Fitting a nanobody to a DinB-like domain-containing protein

A surface that mixes oily side chains with glutamates poses a chemical problem: a binder must cover the nonpolar parts without stripping water from charges it cannot pair. Here that surface is a largely helical patch on a DinB-like domain-containing protein from Bacteroidota, and the binder is a nanobody. All structures and binding effects below are inferred by computation, not observed.

Target sequence: MDITALQFPIGKWSPKGEYTPEEFQERLNILKNIPAEYRALTENLSHEDLQKQYREGSWTIQQLINHVADMHLLHYIRFKHALTETDPNGVVAKIDAWATMEEAKTAPIAFSLQMIEGTHARWTYLIEQMSEEEFQRGYYHPIRQIYIKLIDALDMGAWHAKHHLEHIKLALGK

Starting nanobody: QVQLVESGGGLVQAGGSLRLSCAASGSLSDALRAGWYRQAPGKQRELVAAINVHGIIKYADSVKGRFTLSRDNAKNTVYLQMNSLKPEDTAVYYCNVFIYKDYWGQGTQVTVSS

Here is the predicted structure of the unmutated complex.
Amino acid sequence: MDITALQFPIGKWSPKGEYTPEEFQERLNILKNIPAEYRALTENLSHEDLQKQYREGSWTIQQLINHVADMHLLHYIRFKHALTETDPNGVVAKIDAWATMEEAKTAPIAFSLQMIEGTHARWTYLIEQMSEEEFQRGYYHPIRQIYIKLIDALDMGAWHAKHHLEHIKLALGK
Amino acid sequence: QVQLVESGGGLVQAGGSLRLSCAASGSLSDALRAGWYRQAPGKQRELVAAINVHGIIKYADSVKGRFTLSRDNAKNTVYLQMNSLKPEDTAVYYCNVFIYKDYWGQGTQVTVSS
């Protein structure tokens, strides 16, 4: 399989800008439901399984889960910043540096599954309170070098959750 | 592309009742909010009643105890039961559905005569 297809099993993300009611509902439902999909797929994995990779040299399943917990916390914080500040810089991370910390390689995934569930519960509750004007607010993403409206950040969060769920499935041979 | 069709408006004497209906073209059960606003001549559009995804209903103070909002997800319809109507309730009533954008019906006139 081509290395690009393994790295981006559902393609790269880019901002869409406008969404039909059905497209919006789909993204919101992904954010609401995907923590349960992560738990169902991963909570009973053995130590051996947690060390599996979706390609040679990739992060392990344990690193992937811990990465999702960390980055989705940042996604949620970006929403709160954009709703309380004027066009802020989005919080970013050196994701490879974070994923290769000894803590990220060894932390029990139960902690990260709880973080994902709690973060997504608060994040989707916040989204449910937002006005049309608030969905048009945004932040600057310093690494991507683009301005991201919160409606597109919702789409990016849904993509990112599915993206790494596919990596975990690939690592498991599923 | 949510389309909203209101019905049930009309002329009624003070103390009377009307039931407004709003049929949505789809997605009502997944809407973040749905309900009714009204606008009297020379006034700003104001909330009458709205229900959110958690089933919590908010009423304007001026209608509490007299109006009842309900939703039938199977029929994709929102209802406003208006009892004990007063001349001050005279307005154009608009159905509203919010997803991440507001969608509005064309409005239905309610006139309460003294």

Numbering is sequential along each chain, not by an antibody scheme. At the start, the binder's CDR3 lies across target Phe24 and Phe135 and reaches target Glu18 and Glu132, while CDR1 and CDR2 meet target Glu128.

Swap in L32K and R33K in CDR1, with F98Y and Y100F in CDR3, and the first candidate is predicted to bind far more weakly. No reliable pose emerges, so only the old contacts can guide us. Lysine puts a charge where Leu32 touches target Phe24, and phenylalanine lacks the hydroxyl that Tyr100 offers target Glu18. Either could be costly.

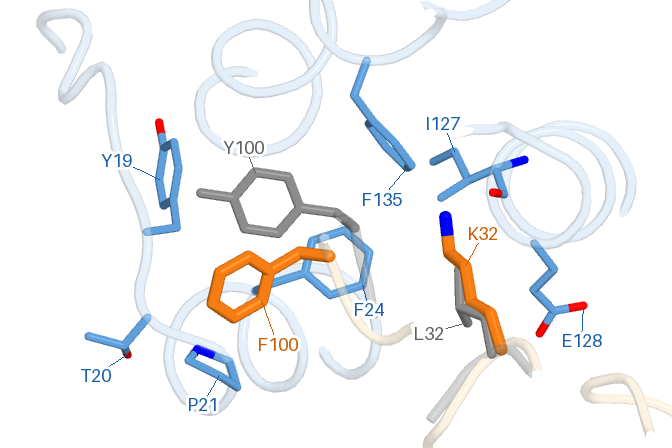
Y100F and L32K overlaid on the earlier pose near target Tyr19, Phe24 and Glu128, with old side chains gray, new ones orange and target residues blue. Dashes in these pictures mark polar contacts in a single prediction; the text goes by what most predictions agree on, which may be fewer bonds.

The F98Q, Y100W variant is thought to leave the binder better able to bind. Gln98 trades the broad packing of phenylalanine for a hydrogen bond to the backbone of target Met130. Trp100 loses the bond to target Glu18 but keeps the one to the target's Tyr19 backbone, and sets a larger ring among target Tyr19, Phe24, Phe135 and Ile151. Binder Leu32 also now reaches target Phe135. Both changes enter the current lead and share the credit.

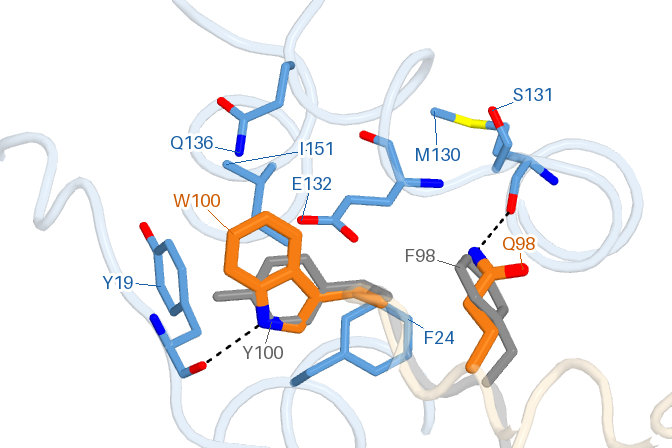
Y100W and F98Q with target Tyr19, Phe24, Met130 and Ile151.

Taken together, S29D, D30G and A34M in CDR1 and W100Y appear to disfavor predicted binding. The Asp29 backbone gains a hydrogen bond to target Gln25, Gly30 nearly loses touch with that residue, and position 34 has no lasting contact before or after. Tyr100 keeps the partners of tryptophan, so the contacts do not clearly explain the loss.

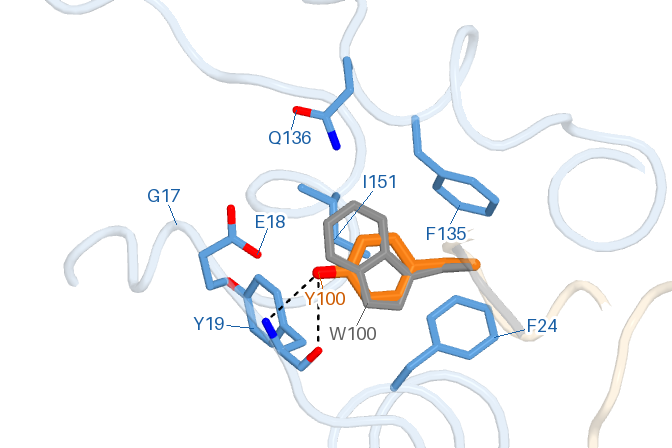
W100Y among target Tyr19, Phe24, Phe135 and Ile151.

Swap in R33Y and the CDR3 change Y103R, and the modelled binder ends up far weaker, with no dependable pose. Tyr103 only grazes target Pro21, whereas Arg33 hydrogen-bonds to the backbone of target Glu128 and Met130. Arginine's several donors suit backbone carbonyls, but the blame cannot be divided between the changes.

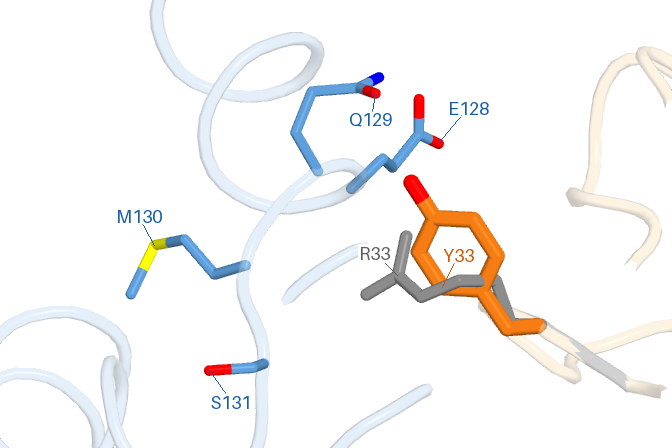
R33Y overlaid on the earlier pose beside target Glu128, Gln129 and Met130.

The variant with D30G, V53I, K101R and D102N is expected to bind better. Lys101 forms a salt bridge with target Glu18, while Arg101 bridges to target Glu132 as well. Next door, Asn102 removes a negative charge close to that same Glu132, keeping the backbone hydrogen bond and adding one from its side chain. Ile53 in CDR2 rests on target Glu128 as valine did, and Gly30 gives up most contact with target Gln25. Better charge matching is the likeliest explanation, and all four changes join the current lead.

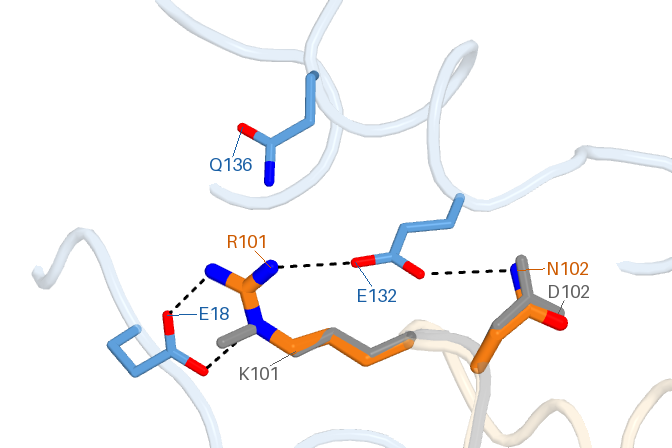
K101R and D102N with target Glu18, Glu132 and Gln136.

As a pair, L32K and the CDR3 change I99F are predicted to disfavor binding strongly, and the pose is uncertain. In the current lead, Ile99 lies against target Pro21 and Phe24, and Leu32 against target Phe24, Glu128 and Phe135. Both candidates with Lys32 fare badly, suggesting that the nearby glutamate does not compensate for placing a charge beside aromatic rings.

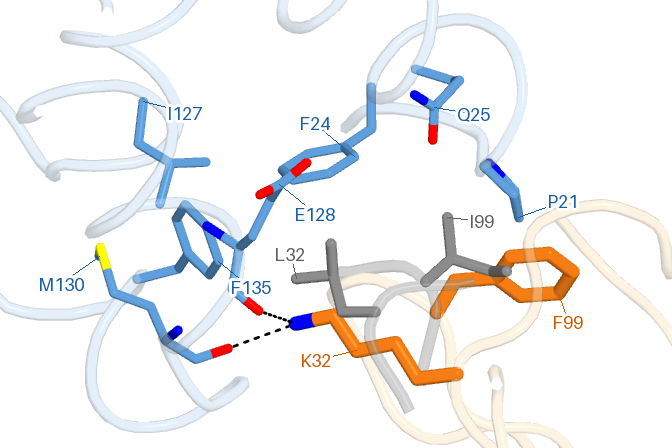
L32K and I99F near target Pro21, Phe24, Glu128 and Phe135.

Swap in S27A, A31S, L32F and R101L, and predicted binding ends up far weaker, without a trustworthy pose. Ser27 and Ala31 in CDR1 merely brush target Gln25, so suspicion falls on the others. Leu101 cannot form arginine's salt bridges, and a rigid Phe32 may fit poorly in leucine's place.

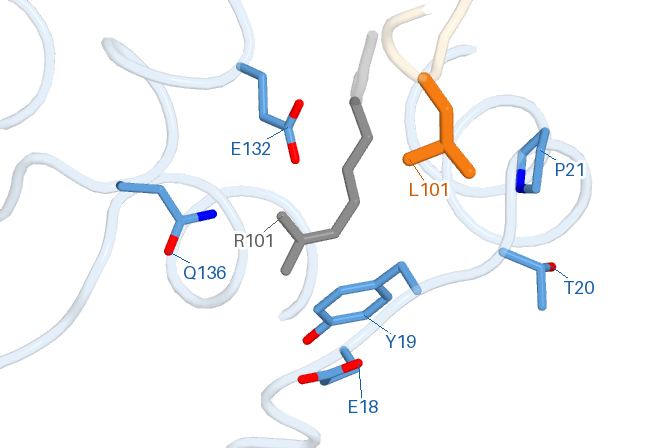
R101L near target Glu18, Glu132 and Gln136.

The I99L, R101Y variant is computed to be much less able to bind, and cannot be placed with confidence. Leucine reshapes the side chain facing target Pro21 and Phe24 but keeps it nonpolar. Tyrosine removes the positive charge between target Glu18 and Glu132, plausibly the greater disturbance.

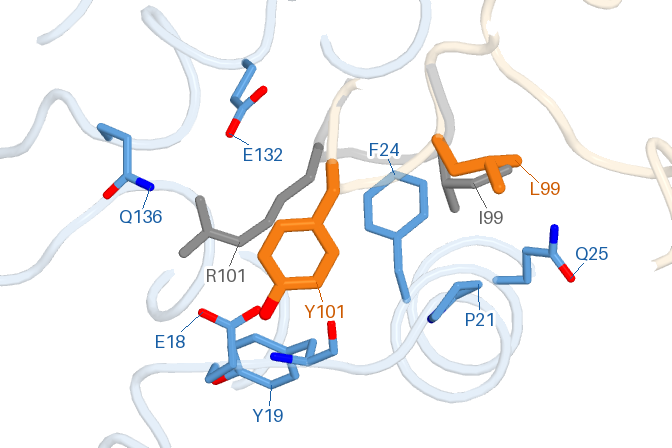
R101Y and I99L overlaid on the earlier pose near target Glu18, Pro21, Phe24 and Glu132.

Taken as a set, S27N, L32W, R33H and I99R appear to lower modelled binding sharply, leaving the pose unresolved. Trp32 adds bulk and Arg99 adds charge where aliphatic side chains meet target Phe24. His33 may also be too short to reach the target backbone as arginine does.

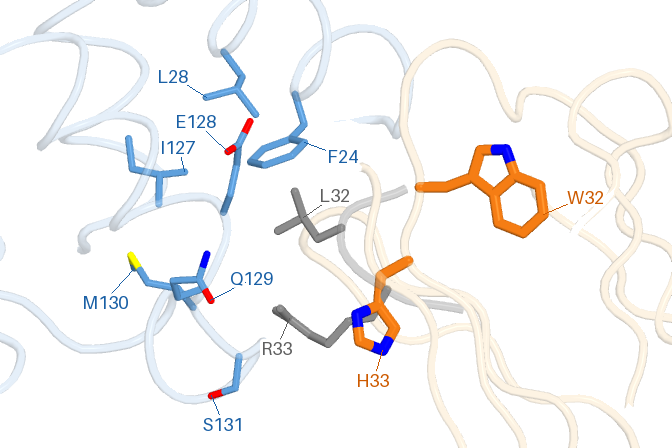
L32W and R33H overlaid on the earlier pose near target Phe24, Glu128 and Met130.

Bring in G30N, R33Q, H54S and R101N, and the binder is expected to end up far weaker. Again no reliable pose is available. Gly30 has little contact to lose, but the other changes replace both interface arginines and His54, the CDR2 residue that hydrogen-bonds to target Glu128. Shorter neutral side chains probably lack the reach or charge to stand in for them.

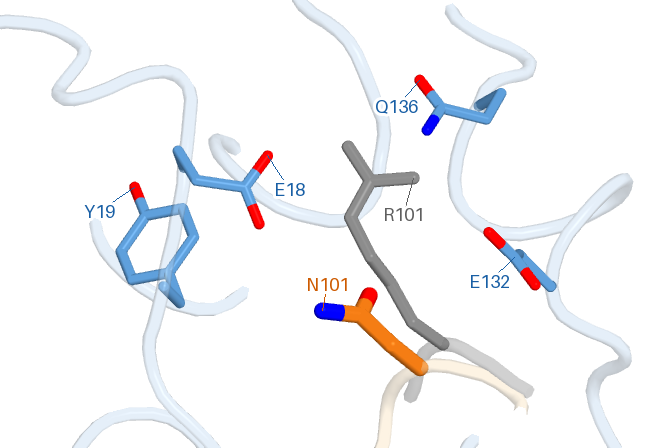
R101N overlaid on the earlier pose near target Glu18 and Glu132.

The S27R, R33Y variant is predicted to be less able to bind. Arg27, like serine, hardly meets target Gln25, which points toward position 33. Tyr33 leans on target Gln129 and bonds to its backbone, apparently a poor exchange for arginine's bonds to the backbone of target Glu128 and Met130.

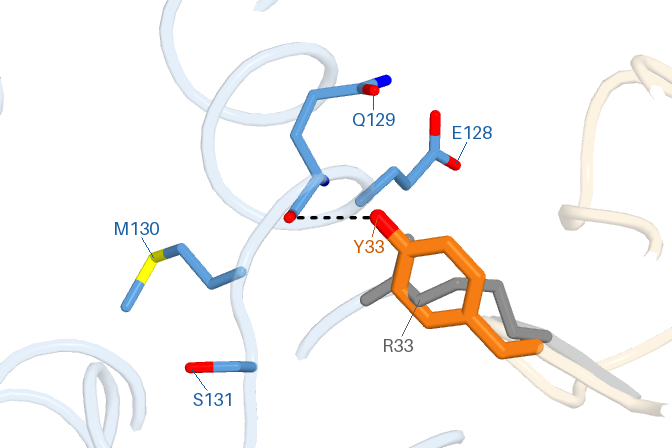
R33Y with target Glu128, Gln129 and Met130.

Together, H54R and I99W appear to favor computed binding. Arg54 turns histidine's hydrogen bond with target Glu128 into a salt bridge and lies against target Tyr125. Trp99 covers target Pro21 and Phe24 as isoleucine did, but with a broad ring of the kind that pairs well with proline and phenylalanine. Binder Trp100 also gains contact with target Gln136. Either change could account for the gain, and both pass into the current lead.

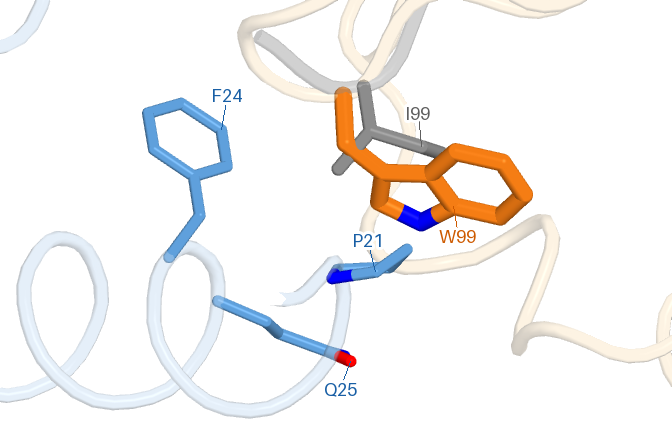
I99W with target Pro21, Phe24 and Gln25.

Swap in I53V, W100Y, R101K and N102D, all starting residues, and the modelled binder ends up weaker. Val53 still touches target Glu128, but Tyr100 lacks tryptophan's contacts with target Glu18 and Gln136. Lys101 loses the salt bridge to target Glu132 just as Asp102 returns a negative charge beside it, which supports the charge-matching argument.

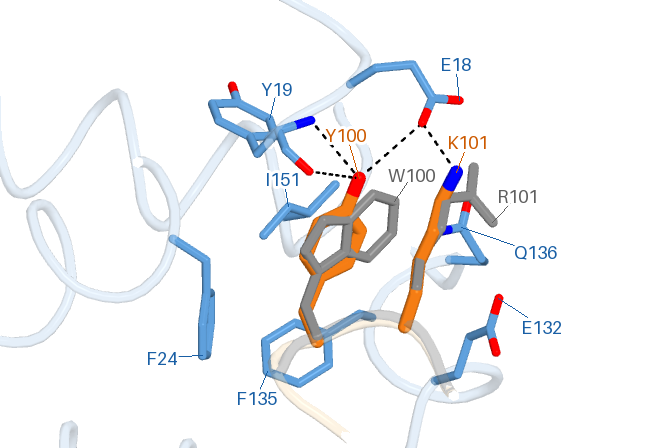
W100Y and R101K with target Glu18, Phe24, Glu132 and Gln136.

The G30D, W100Y variant is expected to leave the binder less able to bind. This happens although Asp30 gains a hydrogen bond to target Gln25 and Tyr100 gains one to target Glu18. Exposed hydrogen bonds compete with water, and these may not repay the loss of tryptophan's wider packing, which extends to target Gln136.

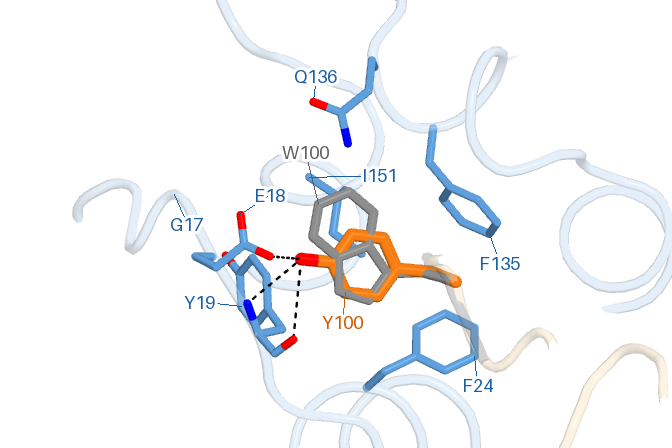
W100Y with target Glu18, Tyr19, Phe135 and Gln136.

In combination, I53Y and R101H are predicted to disfavor binding heavily. Tyr53 stays against target Glu128. His101 hydrogen-bonds to target Glu18 and Glu132, but the salt bridges are gone, and binder Trp100 loses target Gln136. Histidine is mostly neutral, so charge may matter here beyond hydrogen bonding, though the bulk of Tyr53 could contribute.

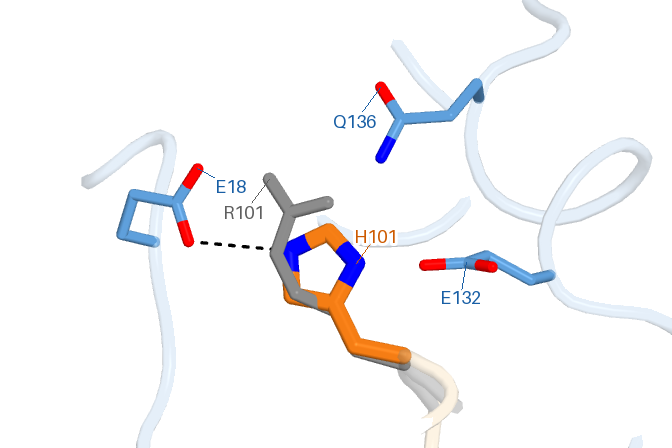
R101H with target Glu18, Glu132 and Gln136.

Swap in I53A, Q98N, W100Y and R101K, and computed binding ends up far weaker. Every side chain shrinks. Ala53 still meets target Glu128, but Asn98 loses the bond to the target's Met130 backbone and only skims target Glu132. Tyr100 covers less surface, Lys101 keeps a salt bridge only to target Glu18, and binder Trp99 slips off target Phe24. These losses probably add up.

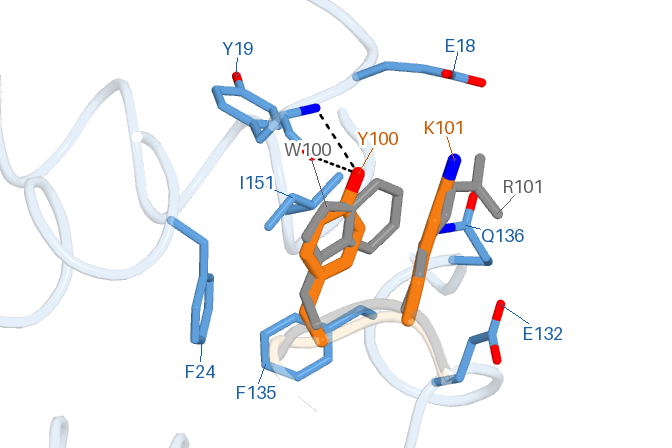
W100Y and R101K with target Glu18, Phe24, Glu132 and Phe135.

The best design is therefore the current lead, carrying D30G, V53I, H54R, F98Q, I99W, Y100W, K101R and D102N. It is predicted to bind far better than the starting nanobody, through a confidently modelled interface.

Final sequence: QVQLVESGGGLVQAGGSLRLSCAASGSLSGALRAGWYRQAPGKQRELVAAINIRGIIKYADSVKGRFTLSRDNAKNTVYLQMNSLKPEDTAVYYCNVQWWRNYWGQGTQVTVSS

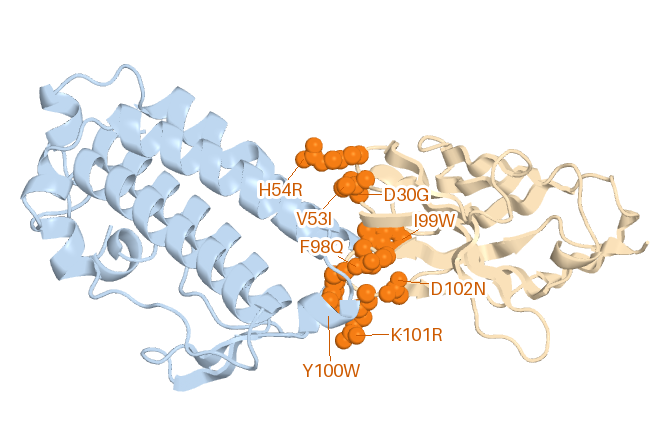
The whole final complex, with the target pale blue, the binder pale orange and side chains that differ from the start as orange spheres.

The predictions favor a binder with an aromatic center and a positively charged rim. In CDR3, that means tryptophan at 99 over target Pro21 and Phe24, and tryptophan at 100 among target Tyr19, Phe24, Phe135 and Ile151, supported by leucine at CDR1 position 32. Around them, arginine at 101 pairs with target Glu18 and Glu132, arginine at 54 with target Glu128, and neutral asparagine at 102 with target Glu132. Binder Arg33 and Gln98 supply donors long enough to reach the target backbone around Met130.

The same predictions argue against charge or extra bulk at binder position 32, replacing Arg33, a smaller ring at 100, a neutral residue at 101 and an acid at 102. Because every candidate combines changes, each of these preferences remains an inference.